# Recognition of a Pseudomonas anti-anti-sigma factor by an antibody Fv

The target was an anti-anti-sigma factor from Pseudomonas, a member of a protein family that helps regulate bacterial transcription. The site covered by the antibody Fv combined strands, neighboring loops and parts of helices, and presented both charged and nonpolar side chains.

Target sequence: MSTQAHLGEKVPGVMTLSGLLDHQTTVSLRQEGQRYIQQSSTDVIVIDCAGVERSNSAGLSLLLSFQRDVLQAGKKLEVWNLPADMKQIASVSGLLDILPLSH

Starting Fv: VH: QVQLVQSGAEVKKPGASVKVSCKASGYTFTDYFIHWVRQAPGQGLEWMGRILTAGGAKKYAPRLQDRVTMTRDTSTSTVYMELSSLRSEDTAVYYCAREALIYKDGDWGMDYWGQGTTVTVSS VL: DVVMTQSPLSLPVTLGQPASISCKSSQSLQISPNANYLNWFQQRPGQSPRRLIYKASNLDSGVPDRFSGSGSGTDFTLKISRVEAEDVGVYYCMQDLYFPYTFGQGTRLEIK

Folding the sequences together gives this model.
């Protein structure tokens, strides 16, 4: 069931992703997240993935797009709680080092 | 080794402009922001703004945004800060500082600073 | 703008004794229990600022362990367990969560 994914705000500057991230569910999240990044009052944007239940490569592509948006807005990005399936995809693609991961 | 080397001292009259350079070496220039921070004589530190060296995206402190311009030249690994319509209160030491674009363990915030450039505005 | 308020502004300390500097912000700098966007800098006489502490409590590389940072939210403290002669200078806190970045007024530490 891939019809539910959500983008929310935990506190100012912390954008949450939740649910199932695939090619269908990430389409609307792209524009929502871009808008959030541009309008946020904080200089740091945190993308908190704790609510992500499952993801494929579309979820990773979404995160990389958000990274570009943050840098184009002249802000800073941190990614928290990157899901294991996204870590695996990033690792085999040689992209793990380009994400700003916090532990 | 990481170095940020700034241009020399400047003396200017009110109403003029000044352009201070900051040349980076010893690291990958496009992986960092460059910040500018100034300090009037006997005063504290004031953040002026920053530039993303890779794409040129800029953020300026609102109090200065009408007078400050930051640019970079990736071919010479150099950032420039220009302040126009100078006033006596712009007399200060101007510092550049780098900050990593992507946060990895142990690489946070403004870690290396230039030596400072003294700008004196007097009639 | 986020206002950063340091106290004291002048701190004479006897060599070998502890020192403590307070920094308060007008807005919370805390995003999570382990993420407080507060930095401490040291500026020795005639020198550029040097970072000591980032994210409230993380000691920068090469900084002596007699320095420590603590606090969260709006209240932060820099401590020096035993002041040495080379610690003379001005100490600044800075927030980097909200645009624009802002510094405290500075605390001048002197030996006496």

All structures and outcomes were computed, so statements about binding describe predicted interface quality, untested by experiment. Residues are numbered sequentially along each chain, with the antibody's marked VH or VL. Each design was made from, and compared with, the best one so far, called the parent sequence.

## CDR-H1 beside target K76

VH F33D scored level with the starting sequence. The phenylalanine had rested against target K76, whereas the aspartate made no lasting contact. A carboxylate can pair with lysine, but no such salt bridge formed here.

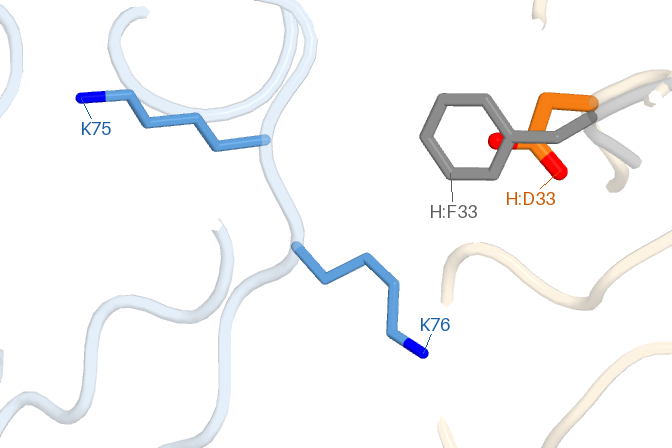
VH F33D is shown near target K75 and K76, with the old side chain gray, the new one orange and the target residues blue. These views use one predicted model apiece and draw its polar contacts as dashes; the description keeps to bonds found in a majority of the models.

VH F33M also left predicted binding about the same. Methionine only grazed target K76, while VL Y98 gained a contact with target S41 and VL I31 lost one with target V14. Together, the two substitutions suggested that the ring at VH 33 was dispensable.

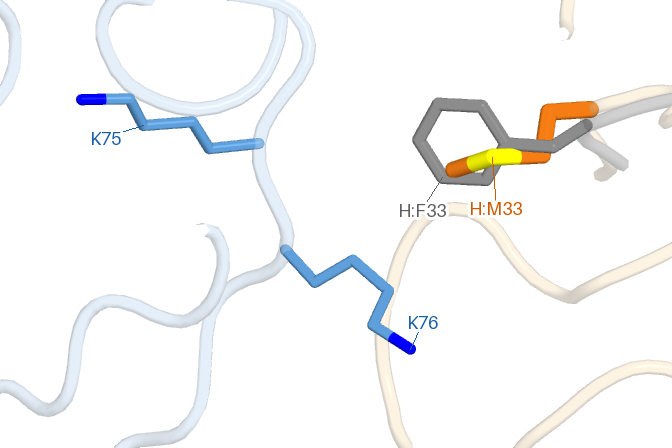
VH F33M is shown with target K75 and K76.

## The light-chain loops at target S41 to V44 and W80

VL L97I made no appreciable difference to the score. This CDR-L3 leucine had lain against target T42 and V44, with a hydrogen bond between its backbone and that of target D43. Isoleucine kept the bond and the T42 contact.

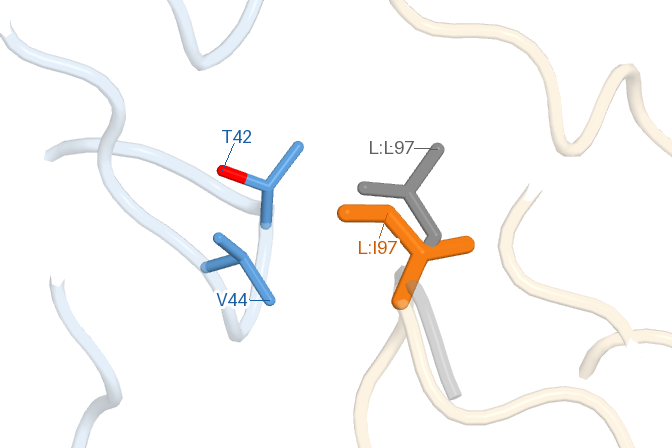
VL L97I is shown beside target T42 and V44.

With VL L97V, predicted binding again held steady. Valine preserved the backbone bond and touched target V44 but not T42. Either packing contact therefore appeared sufficient for a branched nonpolar residue, and the parent sequence retained leucine.

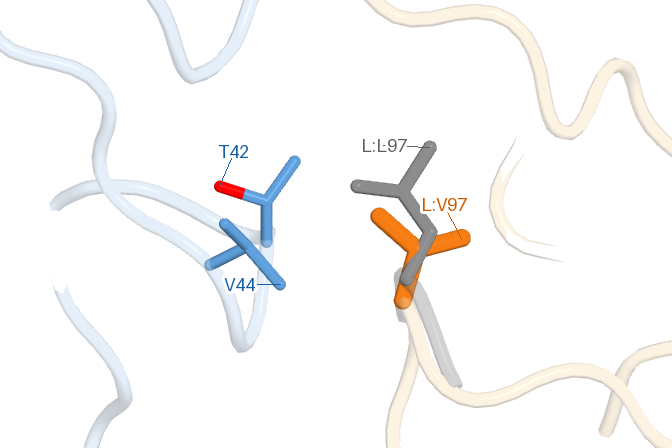
VL L97V is shown beside target T42 and V44.

VL F99L scored above the parent sequence and replaced it. Phenylalanine had only brushed target S41 and D43, whereas leucine settled against D43, perhaps because it fitted the loop more easily than a rigid ring. VH K59 also exchanged its salt bridge with target D43 for a hydrogen bond to the backbone of target A73, so the benefit may have involved both chains.

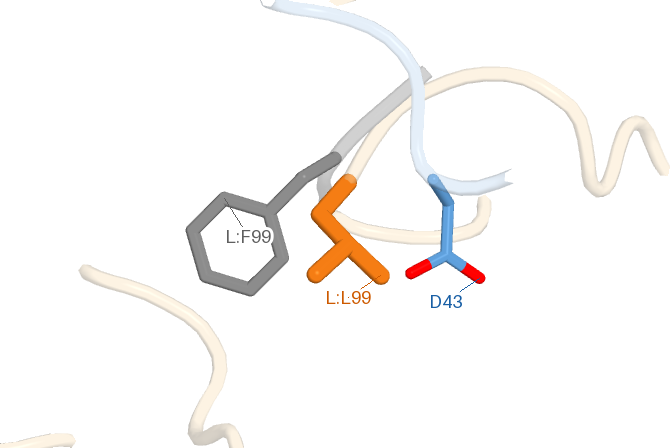
VL F99L is shown next to target D43.

VL Y98L scored on a par with the new parent sequence and was not kept. Tyrosine had covered target S41 and T42, while leucine reached only T42. Elsewhere, VL L97 lost its contact with target V44 and VH Y103 met target L101 and S102, changes that may have offset one another.

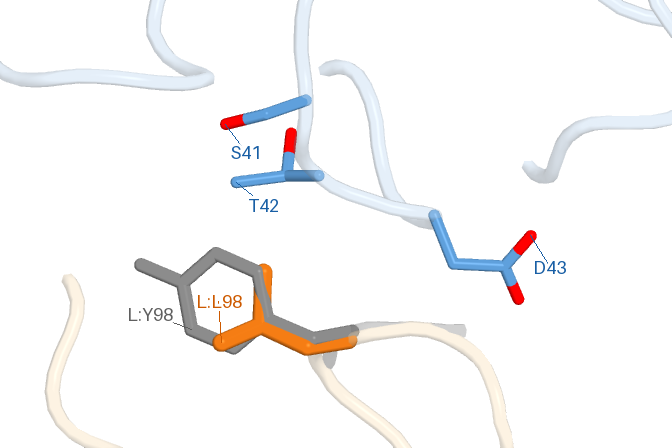
VL Y98L is shown with target S41, T42 and D43.

In CDR-L1, VL S32N left the score essentially unchanged. Both small polar residues lay against target W80, and the amide added no hydrogen bond to the target. Serine stayed.

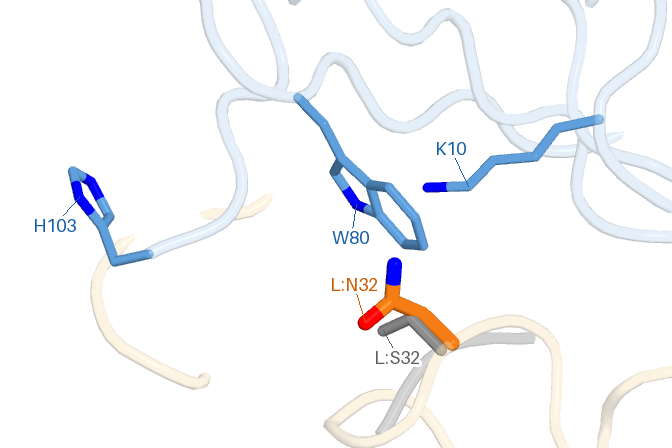
VL S32N is shown with target K10, W80 and H103.

## Contacts around target G74, K76 and V44

Predicted binding was stronger with VH A57V, which was carried forward. The CDR-H2 alanine had scarcely reached target L71 and G74, whereas valine made firm contact with G74. Glycine leaves its backbone accessible, and valine's two extra carbons plausibly filled the space over it. The gain came even though VH F33 lost its contact with target K76.

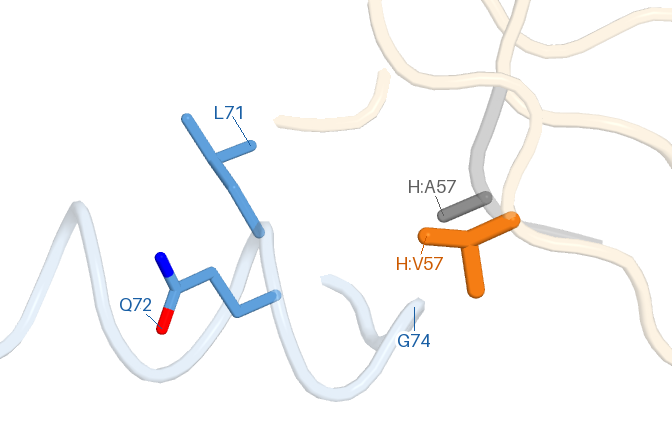
VH A57V is shown near target L71, Q72 and G74.

VH W108D scored neither above nor below the parent sequence, which stayed as it was. The CDR-H3 tryptophan had spanned target V44, K76 and E78, but aspartate found no stable partner. VH F33 shifted from target G74 to K76, and packing by VH Y103 and VL L97 diminished. The contacts did not explain why these losses cost so little.

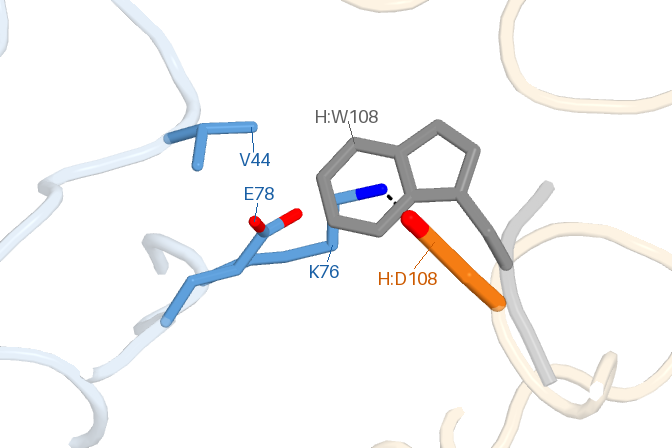
VH W108D is shown with target V44, K76 and E78.

The shortening substitution VH E99D gave comparable predicted binding and was not adopted. Aspartate kept the salt bridge to target K76 but lost glutamate's packing against it. The retained charge pair may have been what mattered, although new contacts from VH F33 to target K76 and from VH W108 to target L77 could have compensated.

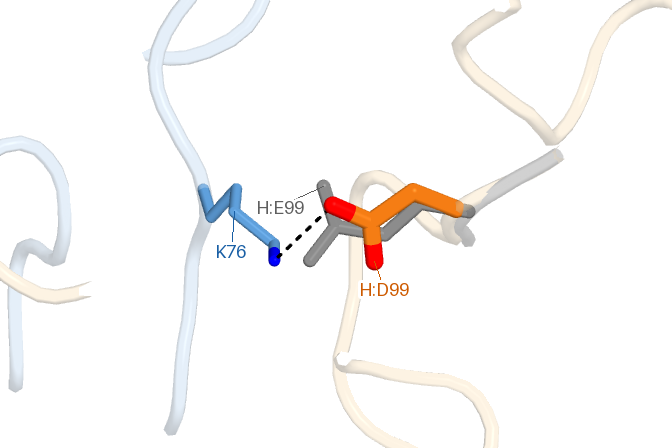
VH E99D is shown beside target K76.

VL L97Q was inferior by the score. The backbone bond to target D43 survived, but glutamine engaged neither T42 nor V44, and an added contact between VH W108 and target L77 did not make up the difference. Since isoleucine and valine had each kept one of leucine's packing contacts without penalty, this position seemed to need some nonpolar packing.

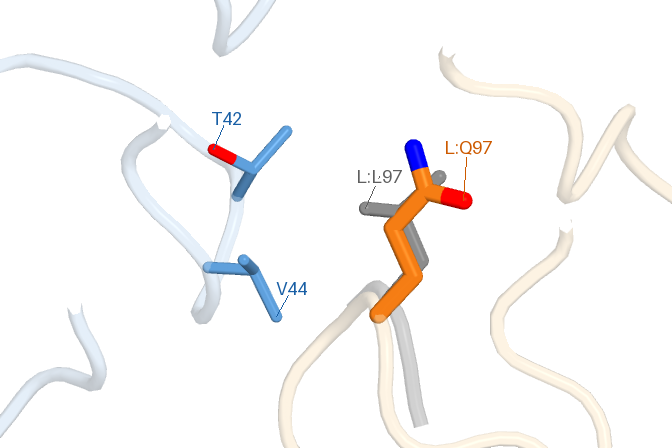
VL L97Q is shown with target T42 and V44.

Predicted binding was weaker with VH K59L, so lysine remained. Leucine still lay against target G74 but could not donate a hydrogen bond to the backbone of A73. That loss was a likely cause, though VH W108 and VL L97 also parted from target V44, and VH F33 moved from target G74 to K76.

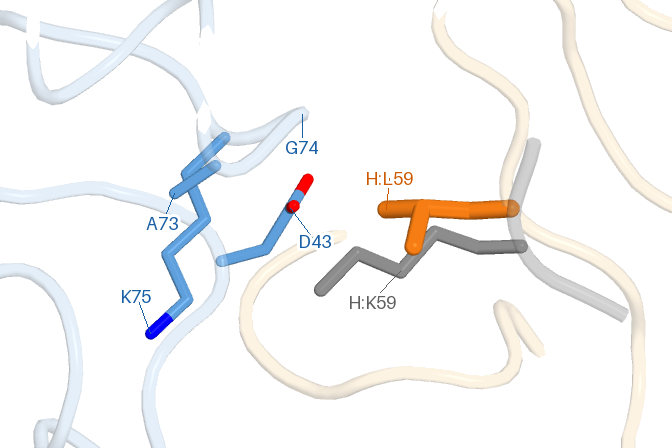
VH K59L is shown with target D43, A73, G74 and K75.

## The target strands and their flanking loops

VL I31L was superior by the score and entered the parent sequence. Isoleucine had touched target V14, V46 and W80, whereas leucine in this model held only V14. VH F33 regained target K76, VH W108 lost target V44, and VH R50 came near the like charge of target K76. Leucine preserved the nonpolar character suited to this patch, but the contacts offered no clear reason for the gain.

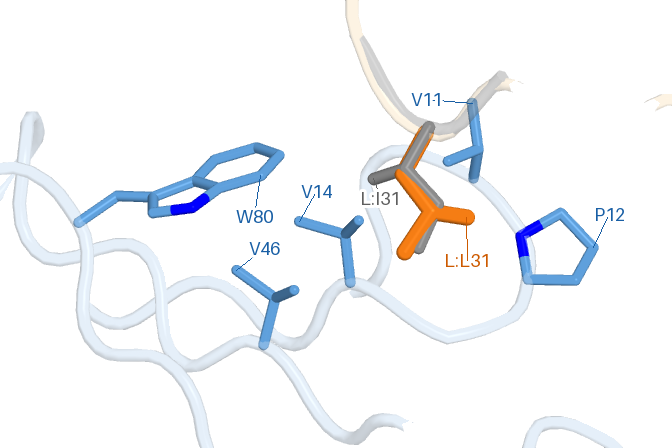
VL I31L is shown with target V11, P12, V14, V46 and W80.

The design combining VH K104F, VL Y37I and VL K55Y scored far below the parent sequence. VL Y37 had contacted target V44 and E78 and hydrogen-bonded to the latter, and isoleucine did none of this. Tyrosine at VL 55 replaced the salt bridge to target E78 with a hydrogen bond and packing. VH F104 lay against target L99, where lysine had merely skimmed target L101, and VL L97 lost target V44. Disruption around the target E78 carboxylate was a plausible cause, but no substitution was tested alone.

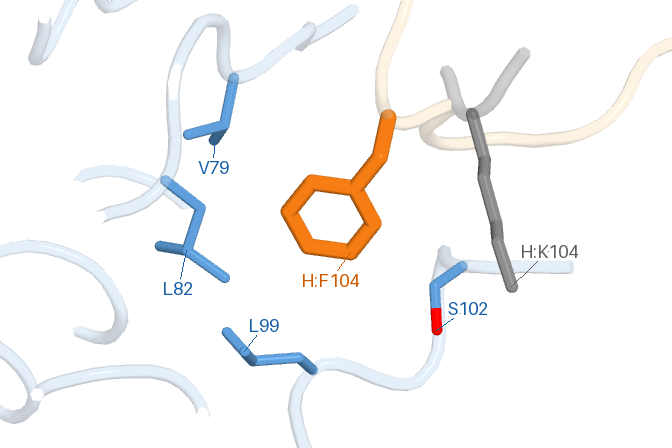
VH K104F is shown near target V79, L82, L99 and S102, with the old binder laid onto the new pose.

Together, VH R50E, VL K55N and VL Y98N made predicted binding far weaker and were discarded. The variant could not be placed reliably on the target, so only the former contacts could be interpreted. VH R50 had formed a salt bridge with target D43 and a hydrogen bond to the G74 backbone, despite lying near target K76. VL K55 had paired with target E78, and VL Y98 had covered target S41 and T42. Removing two positive partners of target carboxylates, and making one of them negative, probably spoiled the charge match, although the individual effects could not be separated.

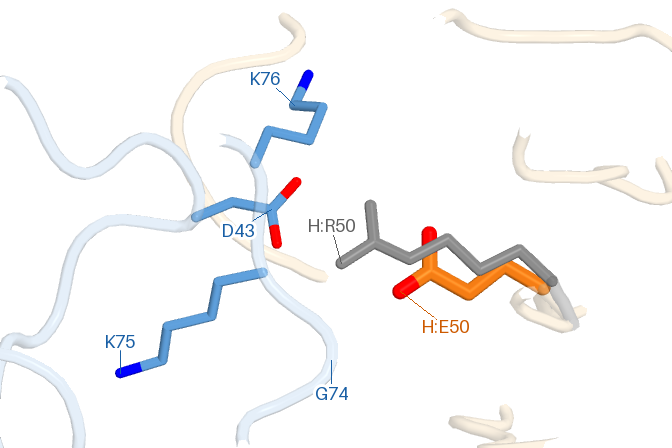
VH R50E is shown near target D43, G74, K75 and K76, with the variant laid onto the earlier design's pose.

A design carrying VH L52N, VH Y103S and VH W108Y scored above the parent sequence and succeeded it. VH N52, like the leucine, hardly reached target L71. VH Y103 had hydrogen-bonded to target K76 and rested on E78, whereas serine made only glancing contacts. VH W108 had by then contacted just target E78, but tyrosine lay along K76, L77 and E78 and hydrogen-bonded to the L77 backbone. Contacts from VH L101 to target L71 and from VL L97 to target V44 were lost. The small serine may have made room for the new tyrosine, but the gain could be assigned only to the set.

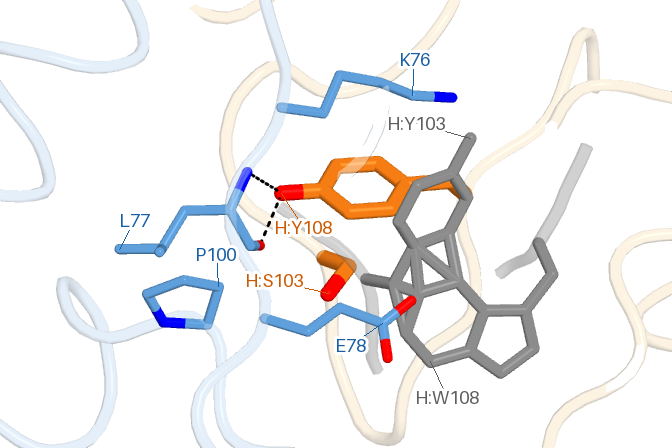
VH W108Y and VH Y103S are shown with target K76, L77, E78 and P100.

VL Y101F produced no clear change in predicted binding, and tyrosine was retained. Removing the hydroxyl eliminated hydrogen bonds to target D43 and K76, while the ring stayed against D43 and VH L101 regained target L71. Those bonds may have contributed little net energy, as often happens when polar groups must shed water to pair.

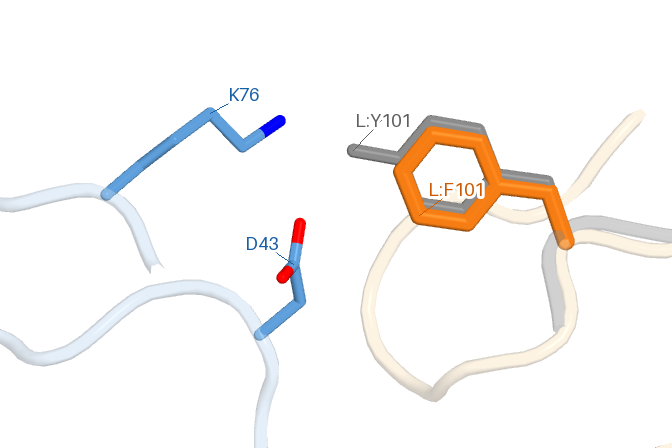
VL Y101F is shown beside target D43 and K76.

## The interface as a whole

The best design carried VH L52N, A57V, Y103S and W108Y with VL I31L and F99L. It scored far above the starting sequence, and its interface was predicted with confidence.

Final Fv: VH: QVQLVQSGAEVKKPGASVKVSCKASGYTFTDYFIHWVRQAPGQGLEWMGRINTAGGVKKYAPRLQDRVTMTRDTSTSTVYMELSSLRSEDTAVYYCAREALISKDGDYGMDYWGQGTTVTVSS VL: DVVMTQSPLSLPVTLGQPASISCKSSQSLQLSPNANYLNWFQQRPGQSPRRLIYKASNLDSGVPDRFSGSGSGTDFTLKISRVEAEDVGVYYCMQDLYLPYTFGQGTRLEIK

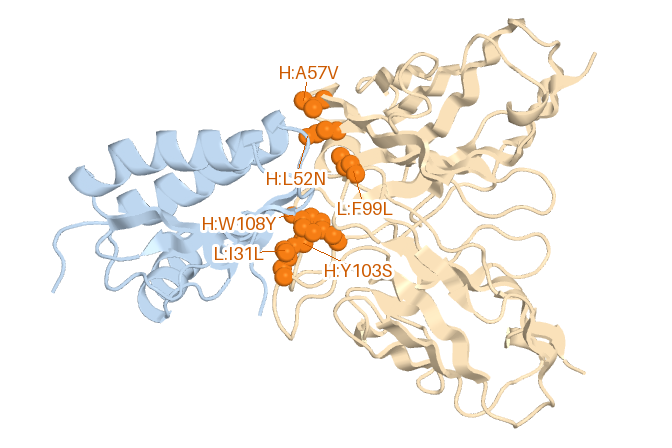
The whole final complex is shown with the target pale blue, the binder pale orange and the side chains that differ from the start as orange spheres.

The predictions favored a binder that complemented the target's D43, K76 and E78. Positive side chains at VH 50 and VL 55 paired with the two acids, and the hydroxyl of VL Y37 gave target E78 a further partner. The evidence for these three positions came from combined substitutions. Target K76 paired with an acid at VH 99, where either length served.

Around these charges, the predictions favored close contact with the target backbone: valine at VH 57 over target G74, a hydrogen-bonding lysine at VH 59 for target A73, and tyrosine at VH 108 for target L77, accompanied by VH S103 and N52. Leucine was preferred at VL 31, by target V14 and W80, and at VL 99, by target D43, while VL 97 accepted any branched aliphatic residue tried. VH 33 and the hydroxyl of VL Y101 mattered little. The changes to avoid, by these predictions, were glutamine at VL 97, loss of the donor at VH 59, and combinations that stripped the target's carboxylates of their charged and hydrogen-bonding partners.